# Binding along a sheet edge of glucosamine 6-phosphate N-acetyltransferase

An exposed β-strand edge poses a chemical problem: its backbone offers hydrogen bonds, but water satisfies them already. A binder must replace that water while fitting its side chains to the surrounding mix of oily and charged groups. The target here was an arthropod glucosamine 6-phosphate N-acetyltransferase. Every structure and outcome below was computed, so statements about binding are predictions rather than measurements.

Target sequence: MKAIKDHYFVTVMEDTVTSKIIAMSSLAIELKFIHNCGLRGRLEDVVVHEAYRGKYLGKAMVRVIIQLARRIGCYKLTLDCKDKYITFYESMGFQCEPENSNTLAIRF

Starting minibinder, 92 residues: EIEISIFEKEIFENFSKNNGLPKEDVVEIFQRAERARKKRKKKGKRKLRKGEIRFYIYIFRPDSPEPLFVAELIMTGDEIEFFEVEEEEEEE

This is the structural model for those sequences.
């Protein structure tokens, strides 16, 4: 993933008073040939420091990543989440896609 | 000369583990953030009013030390305001 120039972006949040990094997240980009070489973004993990949880910073981070995906020209931004976070993401404009497939994995 | 504090170790370790990134790559991200921080201090900022907390958000490409995007977030209690910061050049 990290070998491709515009494949992966890292988002960092810094508290300017303490000069500490208190949250991080990433955005992965897929090139889709079927969509006329369109770009699909995938929001990956959002990590917020324990001392800053409950301050809406996860929502702020997600909003920034949505703007980034739009600026890059993604036709869609996707994510996977636990059921308990569905309403959180829906409040920001995500929708569960009808008849969603399951995610399966083989571990090596 | 980057120093990752004990406070920041939680973020550093969780991000490295969750994204499968070598610790050295995450250290590099911290170093880029420090460089961007120093540039922002040189530009001057309005003083925070009572109860305000300012955060910077930096977005990095894997192969560039400069942030692609910078945003300023002002939080007052549970209210959040966003201001996009241009990273166009100063030597325009």
């Amino acid at each position: 993933m990290k070998a491709i120039k515009d494949h992966y972006f890292v988002t960092v949040m810094e508290d300017t008073v303490t000069s500490k990094i208190i949250a991080m997240s990433s955005l992965a980009i897929e090139l889709k040939f079927i969509h006329n070489c369109g770009l699909r973004g995938r929001l990956e993990d959002v990590v917020v420091h324990e001392a800053y949880r409950g301050k809406y910073l996860g929502k702020a981070m997600v909003r920034v990543i949505i703007q980034l995906a739009r600026r890059i020209g993604c036709y869609k931004l996707t994510l996977d989440c636990k059921d308990k976070y569905i309403t959180f993401y829906e409040s920001m404009g995500f929708q569960c896609e009808p008849e969603n497939s399951n995610t399966l994995a083989i571990r090596f | 000369e980057i120093e990752i504090s004990i406070f920041e170790k939680e973020i550093f370790e969780n991000f490295s583990k969750n994204n499968g990134l070598p610790k050295e790559d995450v250290v590099e991200i911290f170093q880029r953030a420090e460089r961007a921080r120093k540039k922002r201090k040189k530009k001057g900022k309005r003083k925070l009013r009572k109860g305000e907390i300012r955060f910077y958000i930096y977005i990095f490409r894997p192969d560039s030390p400069e942030p692609l995007f910078v945003a300023e977030l002002i939080m007052t209690g549970d209210e959040i305001e966003f201001f996009e910061v241009e990273e166009e050049e100063e030597e325009e």

The binder's first strand paired with the target's V10, V12 and E14, flanked by binder helices on one side and further strands on the other. A script chose the mutations, all in the binder. Each candidate was built on and compared with the template, the highest-ranking design up to then.

## The pairing strand and its surroundings

P22L + R54Q ranked about level with the template, which remained the starting design. Binder position 22 had no steady contact as either residue. Q54 kept the arginine's backbone hydrogen bonds to target T16 and added another bond to it, without evident benefit.

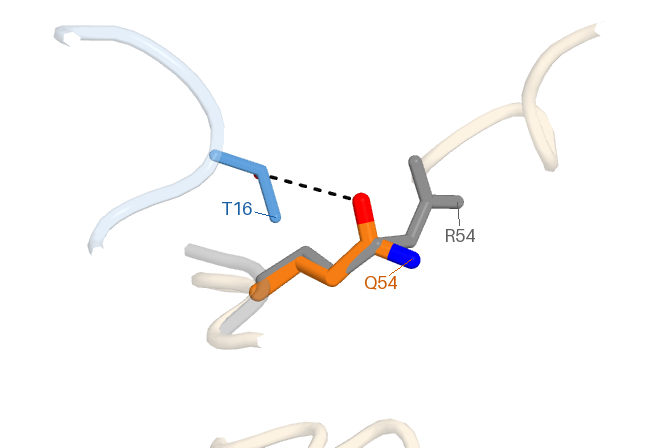
R54Q beside target T16, with the old side chain gray, the new one orange and target residues blue. Dashes in these pictures mark polar contacts in a single prediction; the text goes by what most predictions agree on, which may be fewer bonds.

With F60E + P62Y, predicted affinity was far lower. Binder E60 still paired with the backbone of target V10 but lost the phenylalanine's contact with V12, while Y62 gained a backbone bond to target Y8. Replacing a nonpolar ring with a carboxylate beside a valine was a plausible cost, though neither mutation was tested alone.

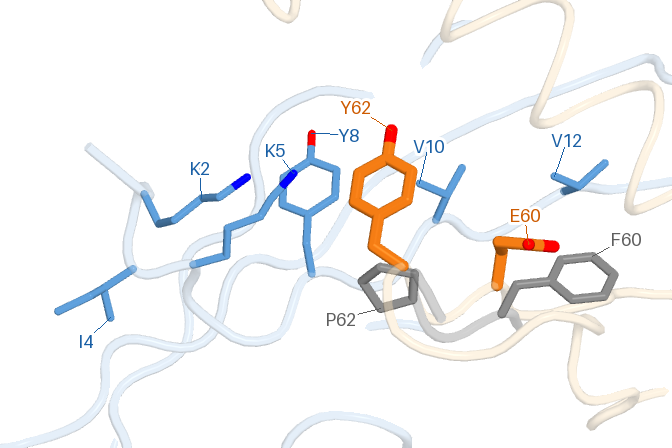
F60E + P62Y, with target Y8, V10 and V12.

N19K + D63S left the ranking essentially unchanged. Binder K19 traded hydrogen bonds to target Y8 and S26 for salt bridges with E44 and D45, and S63 began bonding to target D6. Such polar gains may barely repay the cost of shedding water.

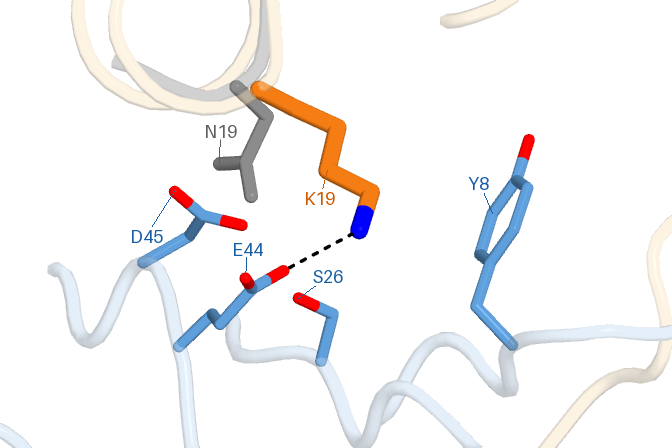
N19K among target Y8, S26, E44 and D45.

Y56W + R61H also ranked alongside the template. Binder W56 preserved the backbone pairing with target E14 and the contact with T16, and H61 touched target F9 as arginine had. The larger ring at 56 found no new partner.

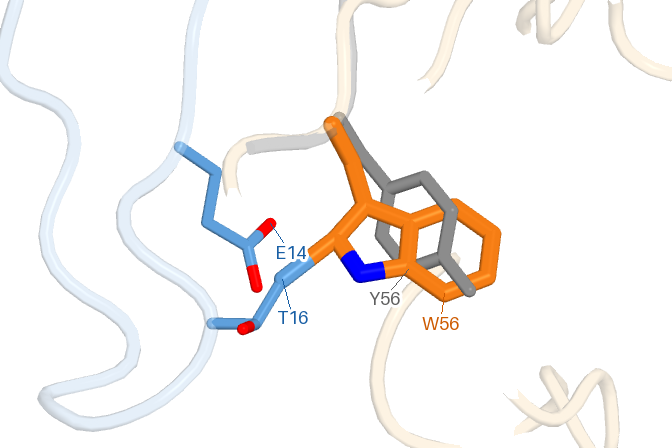
Y56W next to target E14 and T16.

I57L + F60Y ranked lower. Binder L57 stayed against target V64 but touched T11 in place of M13, while Y60 kept the phenylalanine's contacts. Leucine's different branching or tyrosine's added hydroxyl could have disturbed the fit, and the binder's helices also lost some contact with target V48 and M24.

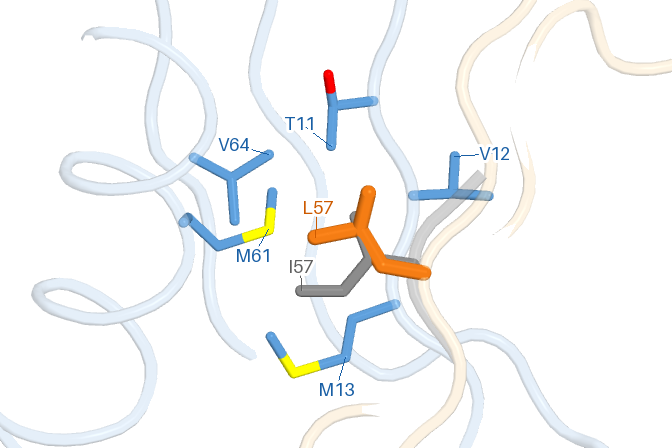
I57L with target T11, M13 and V64.

Predicted affinity hardly moved with F30I + Y56N. The smaller binder I30 retained target I21 but let go of M24, which binder V26 now touched. N56 maintained the strand pairing and added a hydrogen bond to target E14, suggesting that position 56 needed no ring.

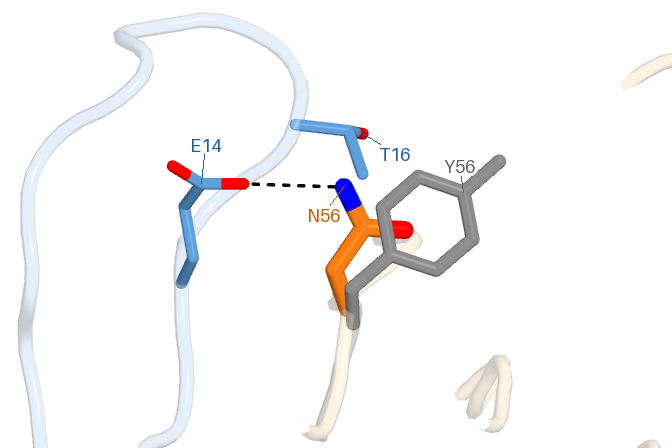
Y56N alongside target E14 and T16.

## The first helix and the outer strands

F7L + R61M made little difference to the ranking. Binder L7 held on to target H49, backbone bond included, but gave up K20, A51 and Y52; binder S5 picked up K20. M61 still touched target F9. The ring at 7 appeared dispensable in this setting.

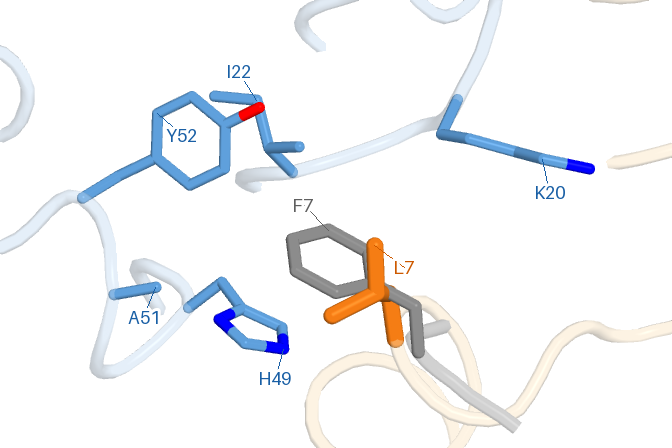
F7L near target K20, H49, A51 and Y52.

For K41L + M75Y, predicted affinity was about the same. Binder K41 had only grazed target S19, and leucine made no lasting contact. Y75 lay against target K55 and Y56 instead of L57, apparently an even exchange.

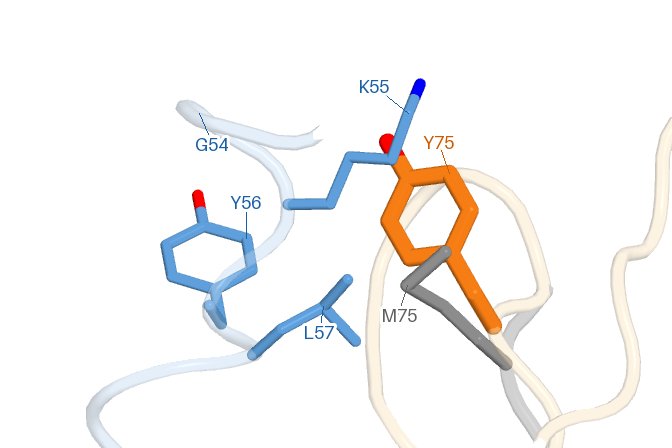
M75Y by target K55, Y56 and L57.

P22D + F82S likewise ranked near the template. Binder position 22 again made no steady contact. S82 lost target V64, but binder F83 took over, and binder V85 met target R71 as the salt bridge from binder E84 disappeared. Neighbors may have compensated for the missing ring.

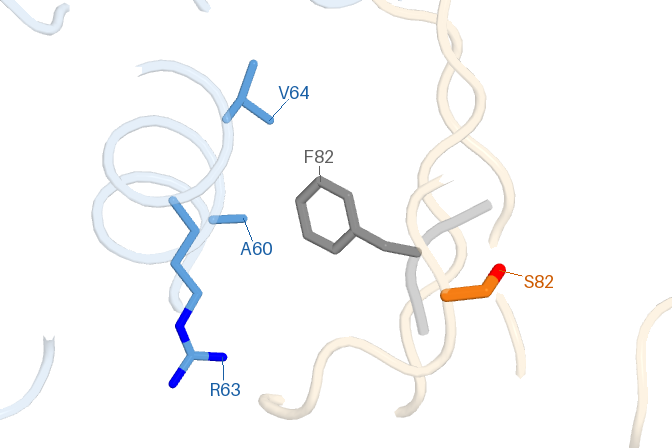
F82S with target A60, R63 and V64.

## The pairing strand and the target's helix

F55Y + R61E ranked higher and became the template. Binder Y55 kept target M13, D15, I22 and L57 but lost Y52, and E61 still touched target F9. Elsewhere, binder D78 gained a salt bridge to target K59, while binder R37 lost its bridge to target E14. These mixed changes did not clearly explain the gain or assign it to either mutation.

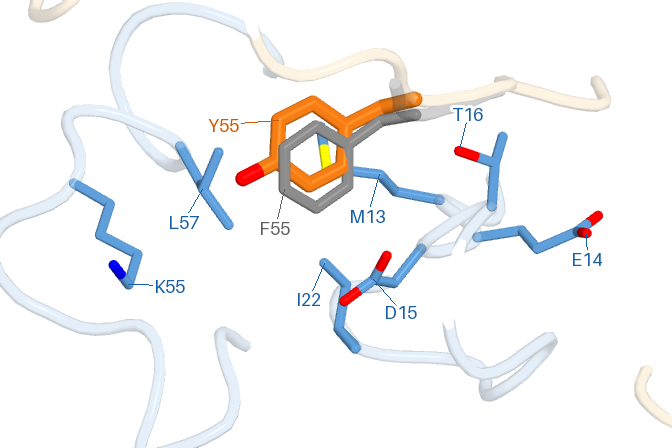
F55Y among target M13, D15, I22 and L57.

I57R + F69Y ranked far lower than this new template. No reliable binding arrangement emerged, so new contacts could not be read. Binder I57 had sat against target M13 and V64, and F69 against target R71. Forcing a charge between nonpolar side chains seemed a likelier problem than adding a hydroxyl, though this remained an inference.

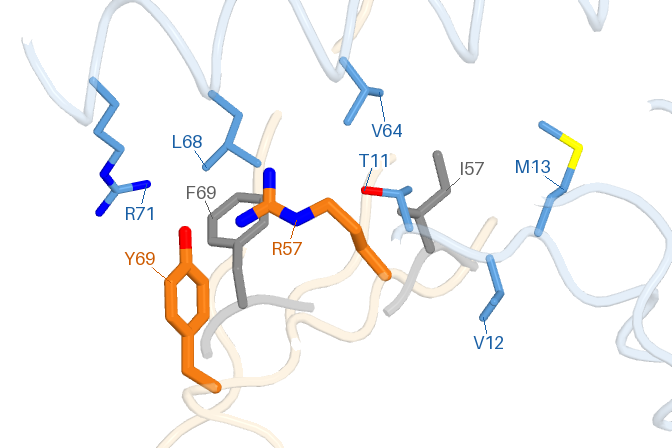
I57R + F69Y, with target M13, V64, L68 and R71.

Predicted affinity was lower for I57H + I80V. Binder H57 hydrogen-bonded to target T11 and touched V12 and M61 as well as M13 and V64. The shorter V80 kept target R63 but lost K59 and A60. Broader contact at 57 brought no net gain, perhaps because a polar ring suited that oily patch poorly, or because of the losses at 80.

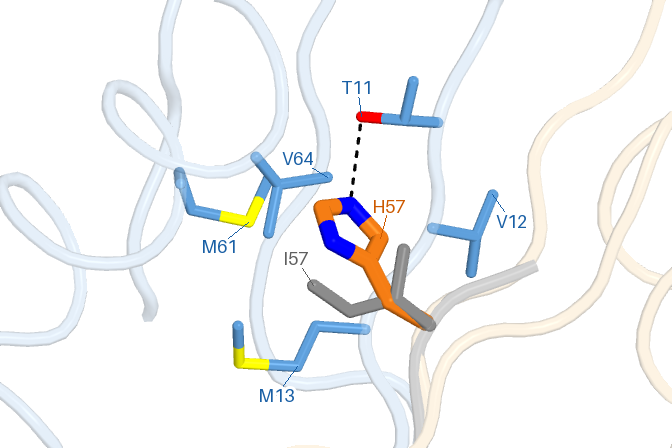
I57H amid target T11, M13, M61 and V64.

F7H + F60Q gave a far lower predicted affinity. Binder H7 retained only its contact with target H49, losing the backbone bond there along with K20, I22 and Y52. Q60 kept its pairing with target V10 but, like glutamate earlier, lost V12. Both mutations replaced phenylalanine with something more polar, and either could have contributed.

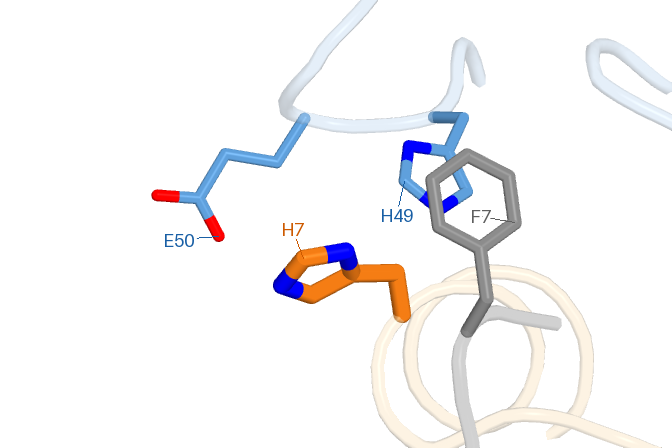
F7H near target H49 and E50, with the old binder laid onto the new pose.

Y55L + Y58M ranked roughly even with the template. Binder L55 stayed on target M13, D15 and I22, exchanging L57 for E14. M58 kept the backbone pairing with target V12 but lost the tyrosine's hydrogen bond to E14. Neither ring seemed essential, and the template kept both.

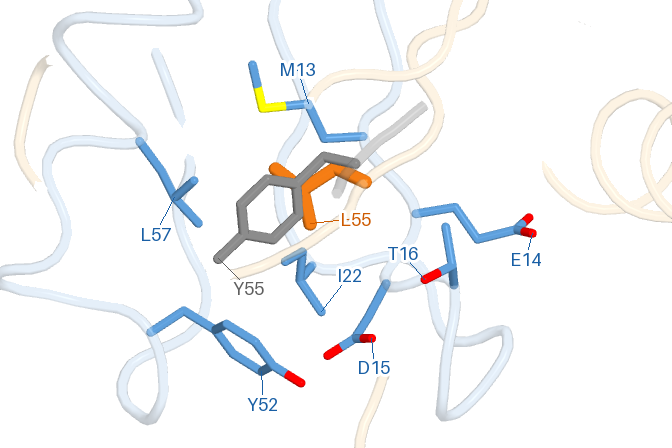
Y55L with target M13, E14, D15, I22 and L57.

## The flanking loops and strands

L21M + F82L raised predicted affinity, and both mutations were carried into the template. Binder M21 reached target Y8, where leucine had made no steady contact; methionine's long, flexible chain can settle against an aromatic ring. L82 preserved the contact with target V64, while binder F15 gained target V47 and binder D78 a backbone bond to target R63. The contribution of each mutation stayed unresolved.

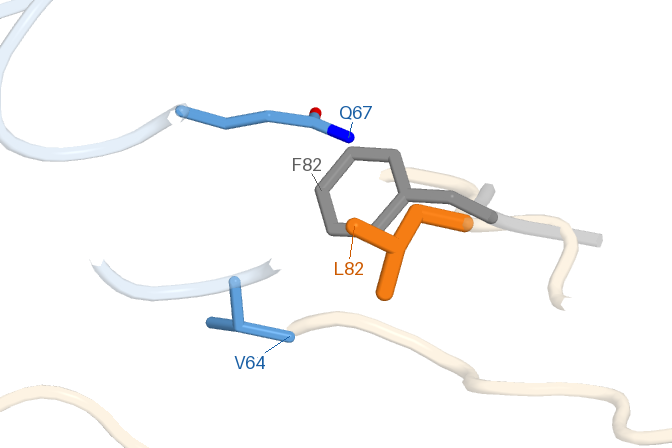
F82L beside target V64 and Q67.

Y55M + F60Y ranked far lower than the updated template. Binder M55 kept target M13 and I22, lost L57, and added D15 and Y52. Y60 retained target V10 and V12, but the bonds from binder Y58 to target E14 and binder D78 to target K59 disappeared. Leucine's earlier acceptance at 55 and the repeated decline with F60Y cast suspicion on position 60, although its own contacts offered no explanation.

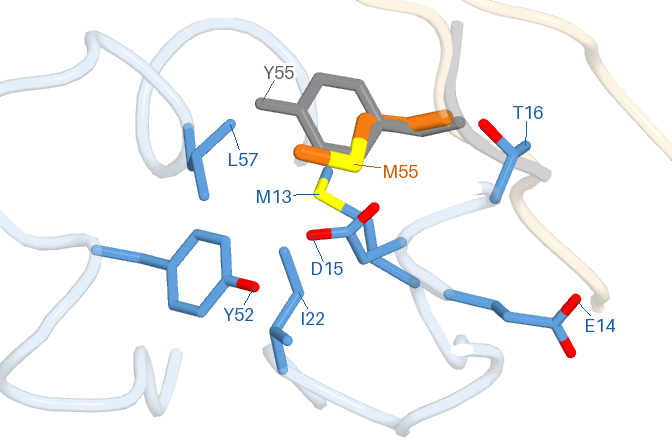
Y55M among target M13, D15, I22, Y52 and L57.

P62L + I80M left predicted affinity about unchanged and was not kept. Binder L62 lost target H7 but gained a backbone bond to Y8, possible because leucine has the amide hydrogen that proline lacks. M80 touched target A60 and R63 as isoleucine had. Tolerance of leucine at 62 made F60E the likelier cause of the earlier drop with F60E + P62Y.

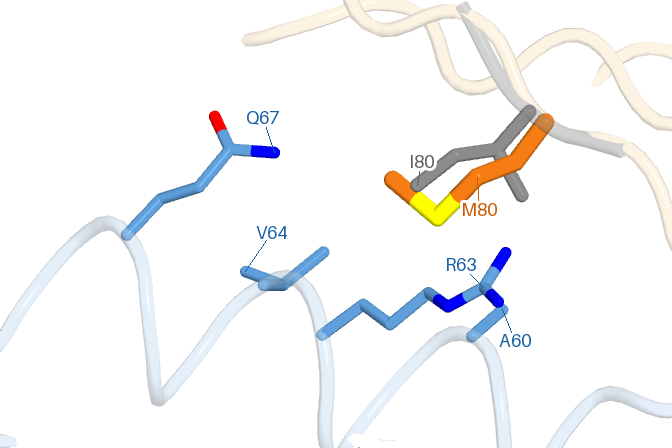
I80M near target A60, R63 and V64.

## What the target wanted from a binder

The best design carried F55Y + R61E + L21M + F82L and ranked far higher than the start, with a confidently predicted interface.

Final sequence: EIEISIFEKEIFENFSKNNGMPKEDVVEIFQRAERARKKRKKKGKRKLRKGEIRYYIYIFEPDSPEPLFVAELIMTGDEIELFEVEEEEEEE

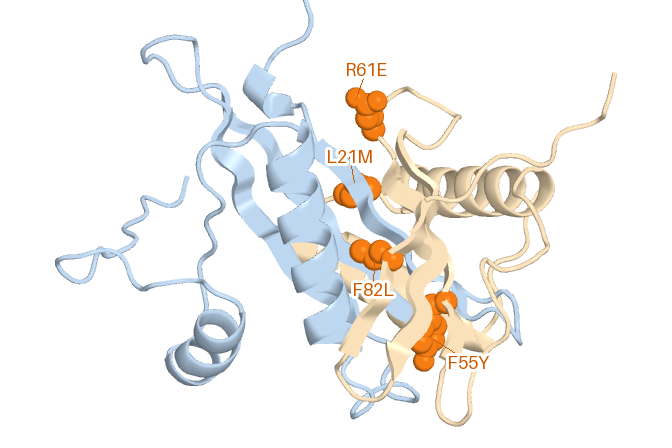
The final complex, target pale blue and binder pale orange, with side chains that differ from the start as orange spheres.

The predictions favored a binder strand whose positions 56, 58 and 60 paired through the backbone with target E14, V12 and V10. Side chains at 56 and 58 could vary. They also favored binder I57 against target M13 and F60 against target V12: every candidate that replaced either ranked lower, even with leucine or tyrosine, though always alongside another mutation.

Around that strand, the favored design set binder Y55 against target M13, I22 and L57, with leucine a tolerated alternative. Binder E61 lay by target H7 and F9, M21 on target Y8, and L82 on target V64. Binder I11, F15 and I59, never mutated, supplied further nonpolar contact with target I22, M24 and F9 respectively, while phenylalanine or leucine served at binder position 7 beside target H49.

The predictions argued against charged or polar side chains at binder positions 57 and 60, and gave no evident reward for extra polar bonds at 19, 54 or 63. They favored an intact backbone pairing with closely fitting nonpolar side chains on both faces.